The target was a thioredoxin family protein from the Terrabacteria group. The site addressed by the binder, a nanobody, ran from a helix through a short loop into a strand, and mixed small and hydrophobic side chains with several glutamates.

Target sequence: MGLFGFGKKKEEKAAAPCACGEDAPQMKAEPCGCGGARQVKVLGAGCKKCHELNENAQAAIAELGLEAELEYITDMDRVMGYGAMSLPALVVDGKVVSAGMVLTPAEVAAYLR

Starting nanobody sequence: QVQLQESGGGLVQAGGSLRVSCAASGRTDGIYFMAWFRQAPGKEREFLAAMLPGDRPVYGDSVRGRFTISRDYAKNSVDLQLDGLRPEDTAVYYCAAFLVRKSGGTLRFRPYWGQGTQVTVSS

Predicted starting complex, target first:
Amino acid sequence: MGLFGFGKKKEEKAAAPCACGEDAPQMKAEPCGCGGARQVKVLGAGCKKCHELNENAQAAIAELGLEAELEYITDMDRVMGYGAMSLPALVVDGKVVSAGMVLTPAEVAAYLR
Amino acid sequence: QVQLQESGGGLVQAGGSLRVSCAASGRTDGIYFMAWFRQAPGKEREFLAAMLPGDRPVYGDSVRGRFTISRDYAKNSVDLQLDGLRPEDTAVYYCAAFLVRKSGGTLRFRPYWGQGTQVTVSS
């Protein structure tokens, strides 16, 4: 929770960008809140390739200037719950968008656009 | 609360150089990485460069080879050297600091933006 006052954080709308200001025409945005944050997960078994994809996802978030959550998941029960057939895998807003590849930052950014 | 101070903008002739600087102050312990963007009138904000953890620079395609990001530990700043400037580089240049909050295995990134510094390149 921190002291900066995030306010309400329970929005589940995954694809909507946050728009700070008076008008947010693209979505029902919280002002710079959780509703606009992209949900990014990297699924892996803890290998070097899996760590590399996680680092590349961070670079993609930087390139896009996004408010985002990034979770690196290595618990195999959780990994299997996403239905990815190979690792490492990238999950964007609940959908497995890549599996079995170490995407470059530019490739990850394309999926976050 | 983190505060960002951009400086170094101004008017320069085509082919010239400028160095823009972004100094972070206040609550800087949560900053995970810093980045530079620009926005010209009527255009979307464009990524220029980021200094990722471990002093790893990343550059946007449009400026690769011309712009150089660096960290100045003495000034607690992240600087962008702008070389080979062209009139189409005219824009407001924005610094961003990405603060991170860690919760379990999840990192939550939130960008904080400076007010920008104007760079104008005359033809």

All structures, and the direction of every change in binding, were computed predictions that no experiment confirmed. Residues are numbered sequentially along each chain, not by an antibody scheme.

In the starting model, binder Phe33 (CDR1), Phe47 (framework), Leu52 (CDR2) and Phe98 (CDR3) covered the target helix around Ala59 and Ala62. CDR3 residues 106 to 111 followed the target strand and loop, with the backbones of binder Leu107 and Phe109 hydrogen-bonded to those of target Leu70 and Ala68. Each mutant was made from, and compared with, the best design so far, termed the incumbent.

F98H ranked better than the starting design and became the incumbent. The phenylalanine had rested against target Ala62 and Gly65; histidine kept the Gly65 contact and added a hydrogen bond to the backbone of target Leu66. A polar ring plausibly suited the exposed backbone beyond the helix, although the surrounding packing also changed.

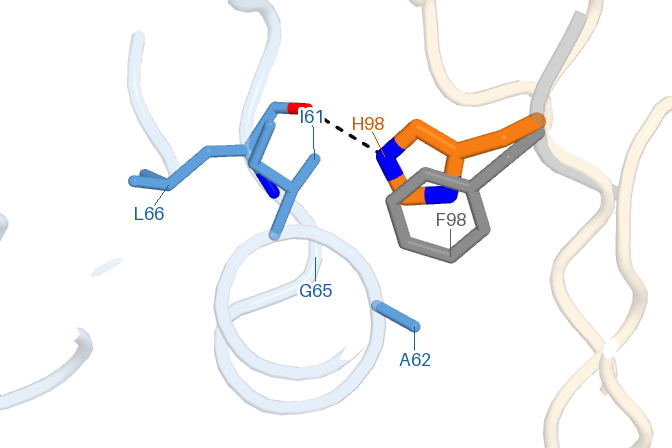
F98H near target Ile61, Ala62, Gly65 and Leu66, with the old binder laid onto the new pose (old side chain gray, new orange, target residues blue). Throughout, dashed lines are the polar contacts of just the one model drawn; the description keeps to bonds found in a majority of the models.

T106I+P111V also ranked better and was carried forward. Ile106 exchanged the threonine's hydrogen bond to target Glu71 for packing against it, while staying on Glu69. Val111 gave up the proline's contacts with target Gly65 and Leu66 but hydrogen-bonded through its backbone to Glu67, probably using the amide hydrogen that proline lacks. The binder shifted, bringing its framework Phe37 onto target Leu64 and breaking the salt bridge between its Arg108 and target Glu67.

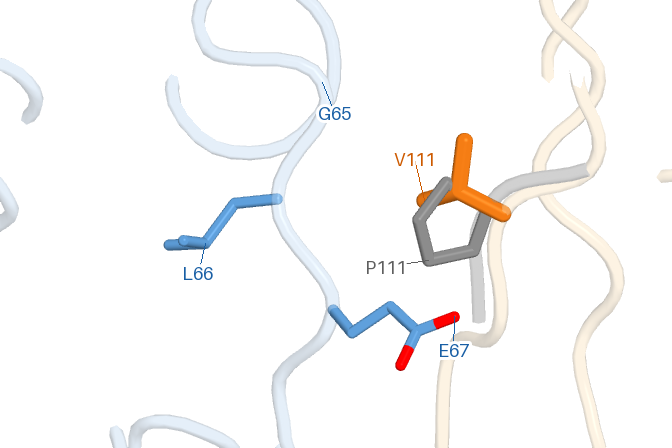
P111V beside target Gly65, Leu66 and Glu67.

G105V+I106Y ranked far worse and was discarded. Binder Gly105 had only grazed target residues 70 to 72, and Ile106 had lain across Glu69 and Glu71. The mutant could not be placed reliably, so crowding or lost flexibility in CDR3 remained conjecture.

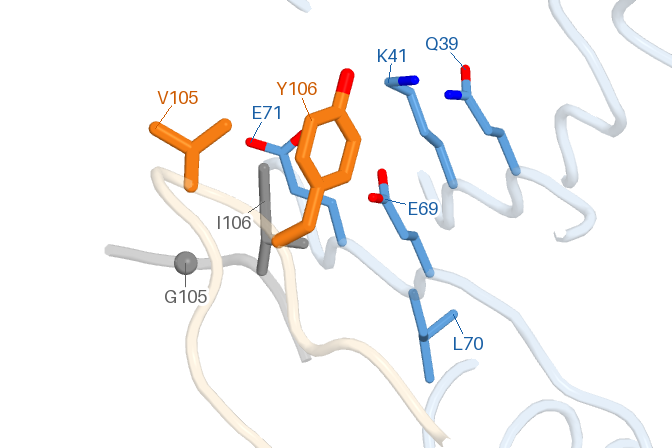
G105V+I106Y laid onto the earlier pose, near target Glu69, Leu70 and Glu71.

L107F left the ranking essentially unchanged, and the incumbent stood. The backbone hydrogen bond to target Leu70 survived a shift in pose, and binder His98 gained contact with target Ile61. A position that engaged the target through its main chain apparently had little to gain from a ring.

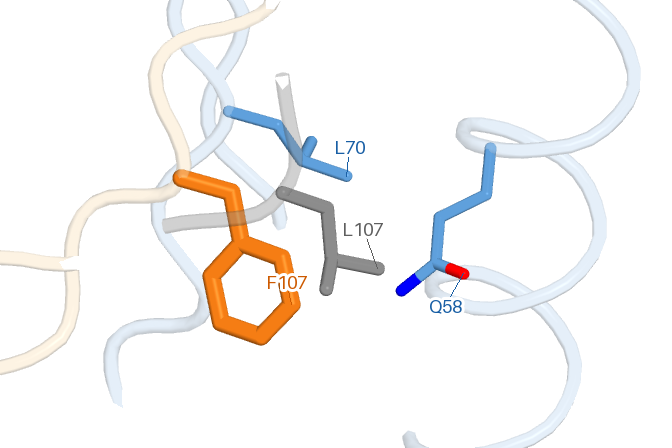
L107F with target Gln58 and Leu70.

The mutant L52F+R108D ranked worse. Binder Phe52 reached target Gln58 and Ala62 in addition to the leucine's partner, Ala59. Asp108, however, replaced the arginine's salt bridge to target Glu69 with a close approach of negative charges. That repulsion may have outweighed the broader packing, though the mutations were not tested separately.

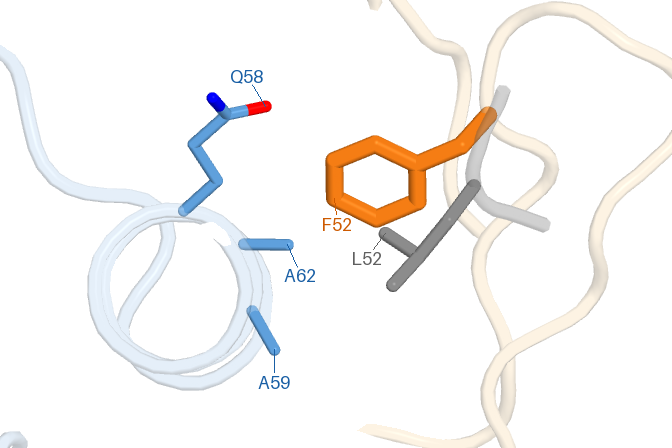
L52F against target Gln58, Ala59 and Ala62.

L107K ranked about level with the incumbent and was not retained. The pose moved, but the main chain remained paired with target Leu70, which may explain why even a charged side chain was tolerated.

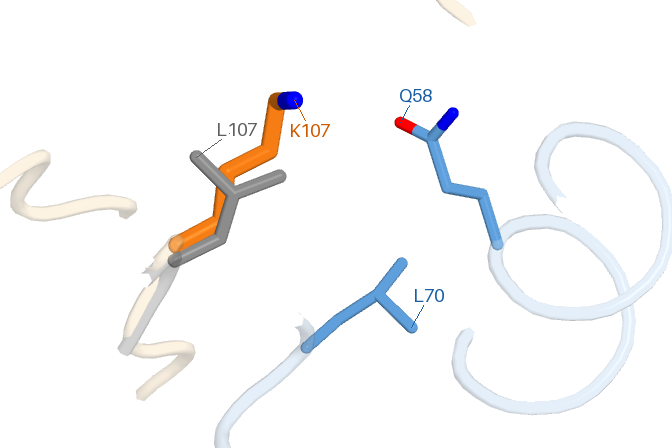
L107K near target Gln58 and Leu70, with the old binder laid onto the new pose.

With F33Y+L52S, the design ranked far worse. Binder Phe33 had covered target Ile61 and Ala62, and Leu52 had met Ala59, whereas the mutant yielded no trustworthy complex. Both mutations put hydroxyl groups opposite a nonpolar stretch of helix and serine also removed bulk, so a disrupted hydrophobic patch was a reasonable inference.

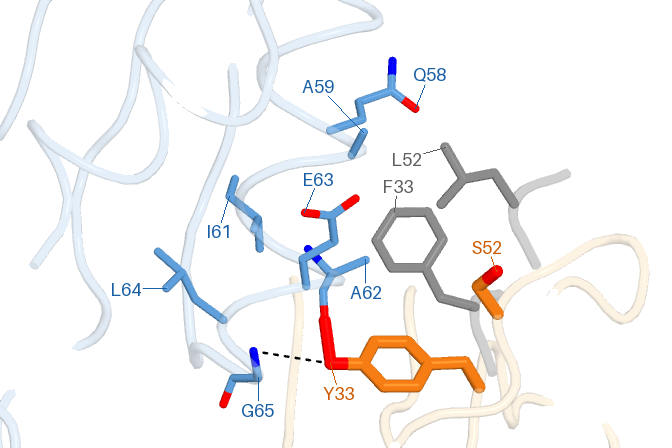
F33Y+L52S with target residues including Ala59, Ile61 and Ala62.

L107N ranked worse, although its backbone hydrogen bond to target Leu70 persisted in a shifted pose. The contacts did not explain this. Since lysine had been tolerated, polarity alone was an unlikely cause; asparagine's low preference for extended strands may have contributed.

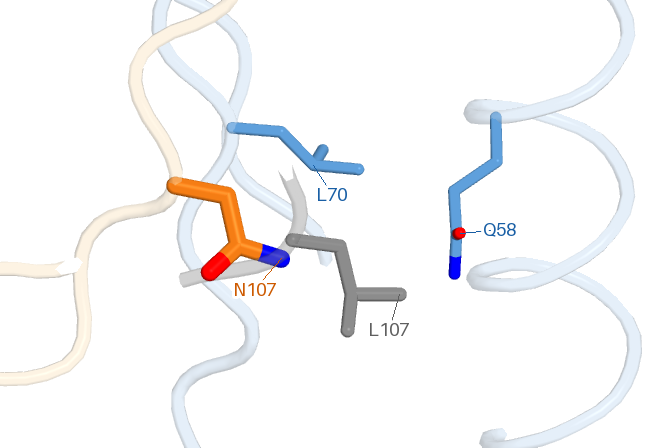
L107N with target Gln58 and Leu70.

F109E ranked far worse. The binder's phenylalanine had nestled against target Ile61 and Leu70 while its backbone paired with Ala68, and with glutamate no dependable pose emerged. This single mutation implicated the side chain directly, most likely because a carboxylate is costly to bury between hydrophobic residues.

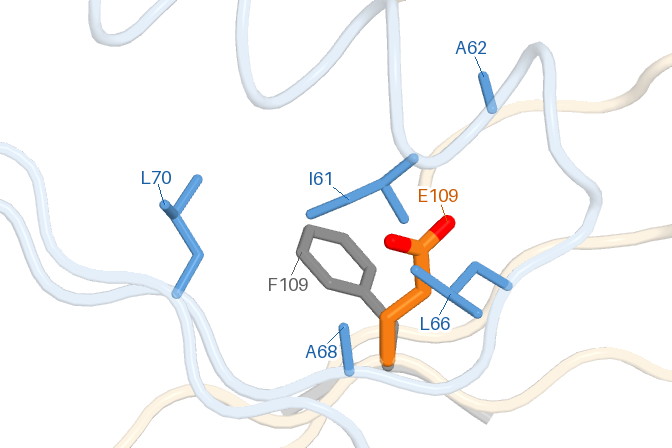
F109E laid onto the earlier pose, among target Ile61, Leu66, Ala68 and Leu70.

The combination A50P+R56L+G105M+R108K likewise ranked far worse and had no credible placement. In the incumbent, binder Ala50 (CDR2) and Gly105 had only brushed the target, while Arg56 (CDR2) and Arg108 had formed salt bridges with target Glu55 and Glu69, respectively. Lost charge pairing, backbone strain from proline or added bulk at position 105 could each have been responsible.

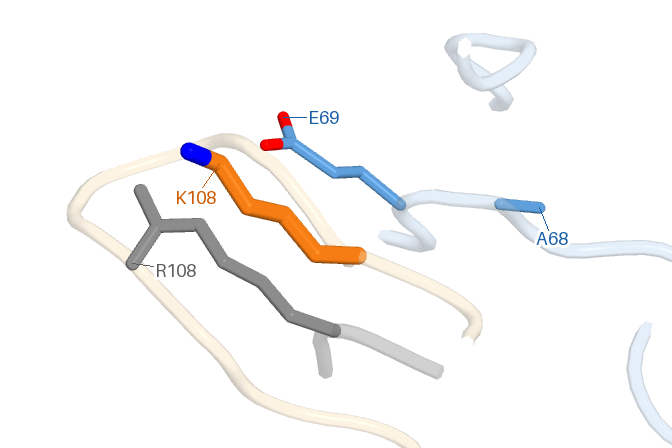
R108K laid onto the earlier pose, beside target Ala68 and Glu69.

L107M+F109L ranked better and became the new incumbent. The pose adjusted, with the backbone hydrogen bonds to target Leu70 and Ala68 preserved. Binder Leu109 still touched target Ile61 but lacked the phenylalanine's packing on Leu70. A smaller hydrophobic group may have let CDR3 settle more comfortably, but the contacts showed no obvious gain and neither mutation could be credited alone.

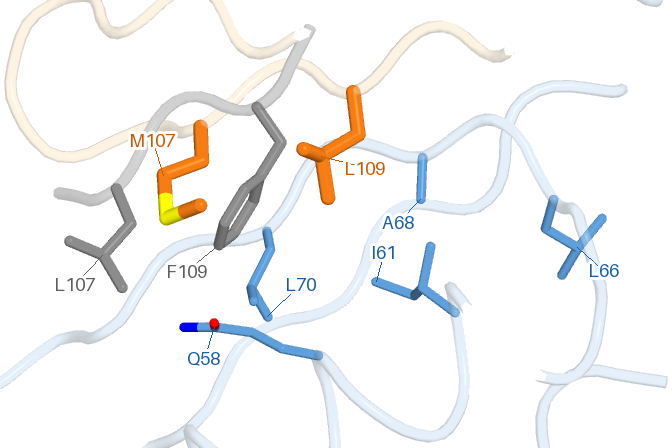
L107M+F109L with target Gln58, Ile61, Leu66, Ala68 and Leu70.

L52I+G105L+R108K+Y112F ranked worse than this design. Binder Ile52 only skimmed target Ala59, against which leucine had packed, and Lys108 lay on target Glu69 without the arginine's salt bridge. Position 112 made no lasting contact in either form. New packing of binder Leu105 on target Glu71, and of Phe33 on target Gln58, evidently did not compensate.

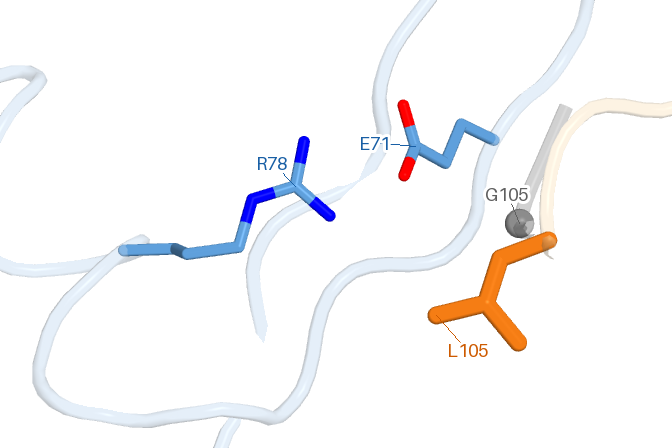
G105L near target Glu71 and Arg78, with the old binder laid onto the new pose.

Y32E+L109W ranked far worse, and its binding mode could not be resolved. Binder Tyr32, in CDR1, had both packed against and hydrogen-bonded to target Gln58, while Leu109 had met Ile61. Tryptophan may have overfilled a space that accepted leucine or phenylalanine, and glutamate replaced an aromatic contact with negative charge near an acidic site.

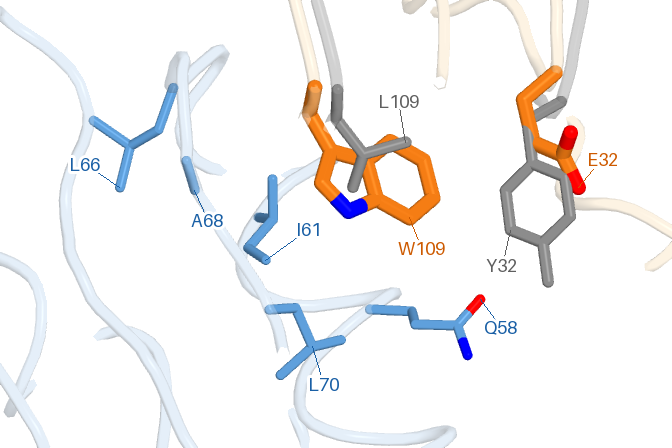
Y32E+L109W with target Gln58, Ile61, Leu66, Ala68 and Leu70.

G30S+L99T+R108Y+Y112F ranked better and replaced the incumbent. Of these binder positions, only 108 touched the target consistently, and there tyrosine kept the packing on target Glu69 while giving up the salt bridge. The charge pair was therefore dispensable in this background. The contacts did not reveal the source of the gain, which could have included indirect effects on CDR1 or CDR3 conformation.

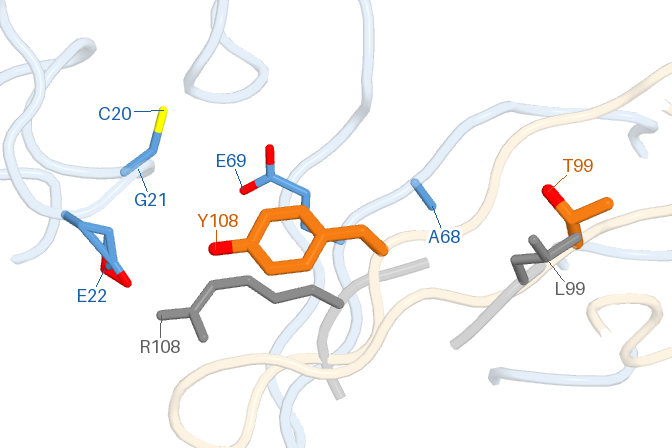
L99T+R108Y with target Cys20, Gly21, Glu22, Ala68 and Glu69.

For H98F+G104A+G105Y+Y108L the ranking was far worse, and no reliable complex was obtained. Reverting binder His98 removed the group that had hydrogen-bonded to target Leu66, and Leu108 replaced the ring lying on Glu69. The two glycines had made only glancing contact around target Glu71, so any role they had was probably in shaping the loop.

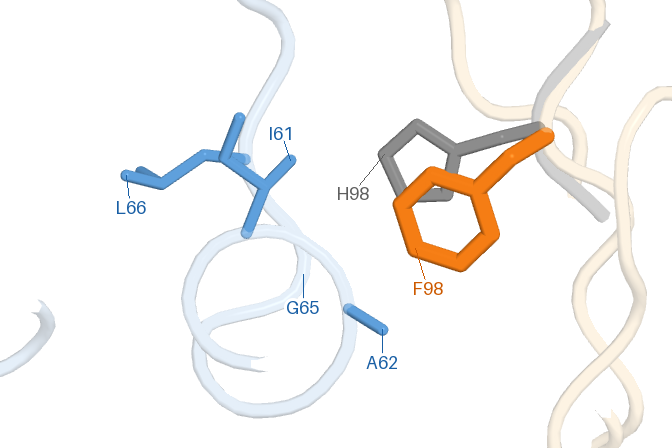
H98F with target Ile61, Ala62, Gly65 and Leu66.

F33V+L52D ranked worse. Binder Val33 scarcely reached target Ala62, which phenylalanine had covered, and Asp52 lost the leucine's contact with Ala59. As the pose moved, binder His98 switched its hydrogen bond from the backbone of target Leu66 to that of Ala62, and Leu109 gained contact with target Leu70. The result again suggested that the helix favored sizeable nonpolar partners.

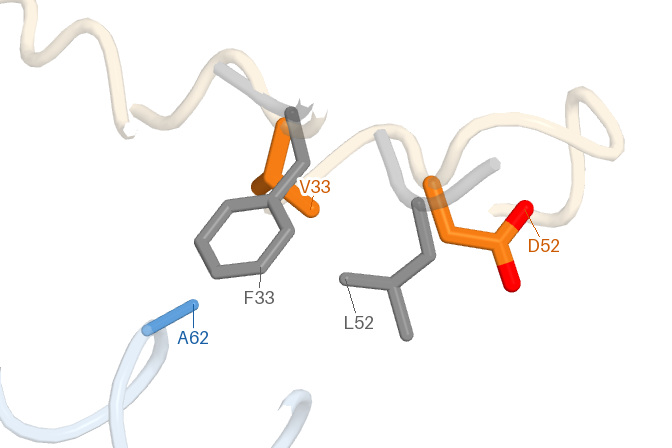
F33V+L52D near target Ala62, with the old binder laid onto the new pose.

The reversion I106T made no appreciable difference to the ranking and was not kept. Threonine stayed against target Glu69 and restored the hydrogen bond to Glu71 in place of the isoleucine's packing. This equivalence hinted that P111V had driven the earlier gain of T106I+P111V, although the background had since changed.

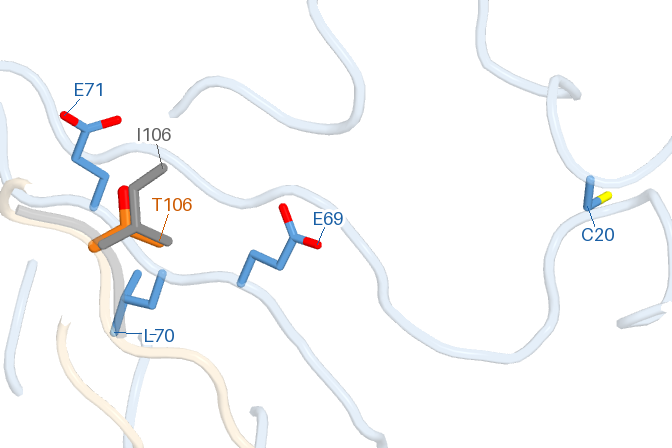
I106T with target Cys20, Glu69, Leu70 and Glu71.

The best design overall was thus G30S+F98H+L99T+T106I+L107M+R108Y+F109L+P111V+Y112F, which ranked far better than the start and had a confidently predicted interface.

Its sequence was: QVQLQESGGGLVQAGGSLRVSCAASGRTDSIYFMAWFRQAPGKEREFLAAMLPGDRPVYGDSVRGRFTISRDYAKNSVDLQLDGLRPEDTAVYYCAAHTVRKSGGIMYLRVFWGQGTQVTVSS

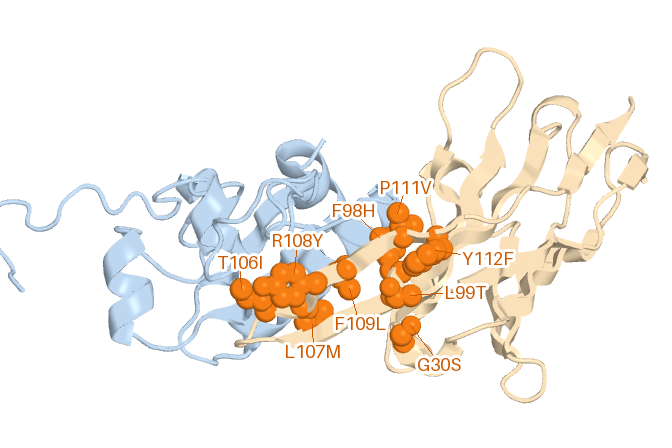
The whole final complex, with the target pale blue, the binder pale orange and side chains that differ from the start as orange spheres.

Taken together, the predictions favored a binder whose CDR3 ran along the target strand and loop, with backbone hydrogen bonds from positions 107, 109 and 111 to target Leu70, Ala68 and Glu67. Position 109 called for a moderately sized hydrophobic residue, leucine or phenylalanine, against target Ile61, and valine at 111 appeared preferable to proline. Histidine at 98 supplied a polar ring for the backbone of the target loop, and Arg110, never varied, paired with target Glu67. On the helix, the favored arrangement kept binder Phe33 and Leu52 over target Ala62 and Ala59, flanked by framework Phe37 and Phe47. There was more latitude at binder position 106 (threonine or isoleucine), 107 (leucine, methionine, phenylalanine or lysine) and 108 (arginine or tyrosine lying on target Glu69).

The predictions most directly disfavored glutamate at 109 and, less severely, asparagine at 107. On the weaker evidence of combined mutations, they also argued against tryptophan at 109, an acidic residue facing target Glu69, smaller or more polar residues at 33 and 52, and the replacement of binder Gly105 with a bulky side chain.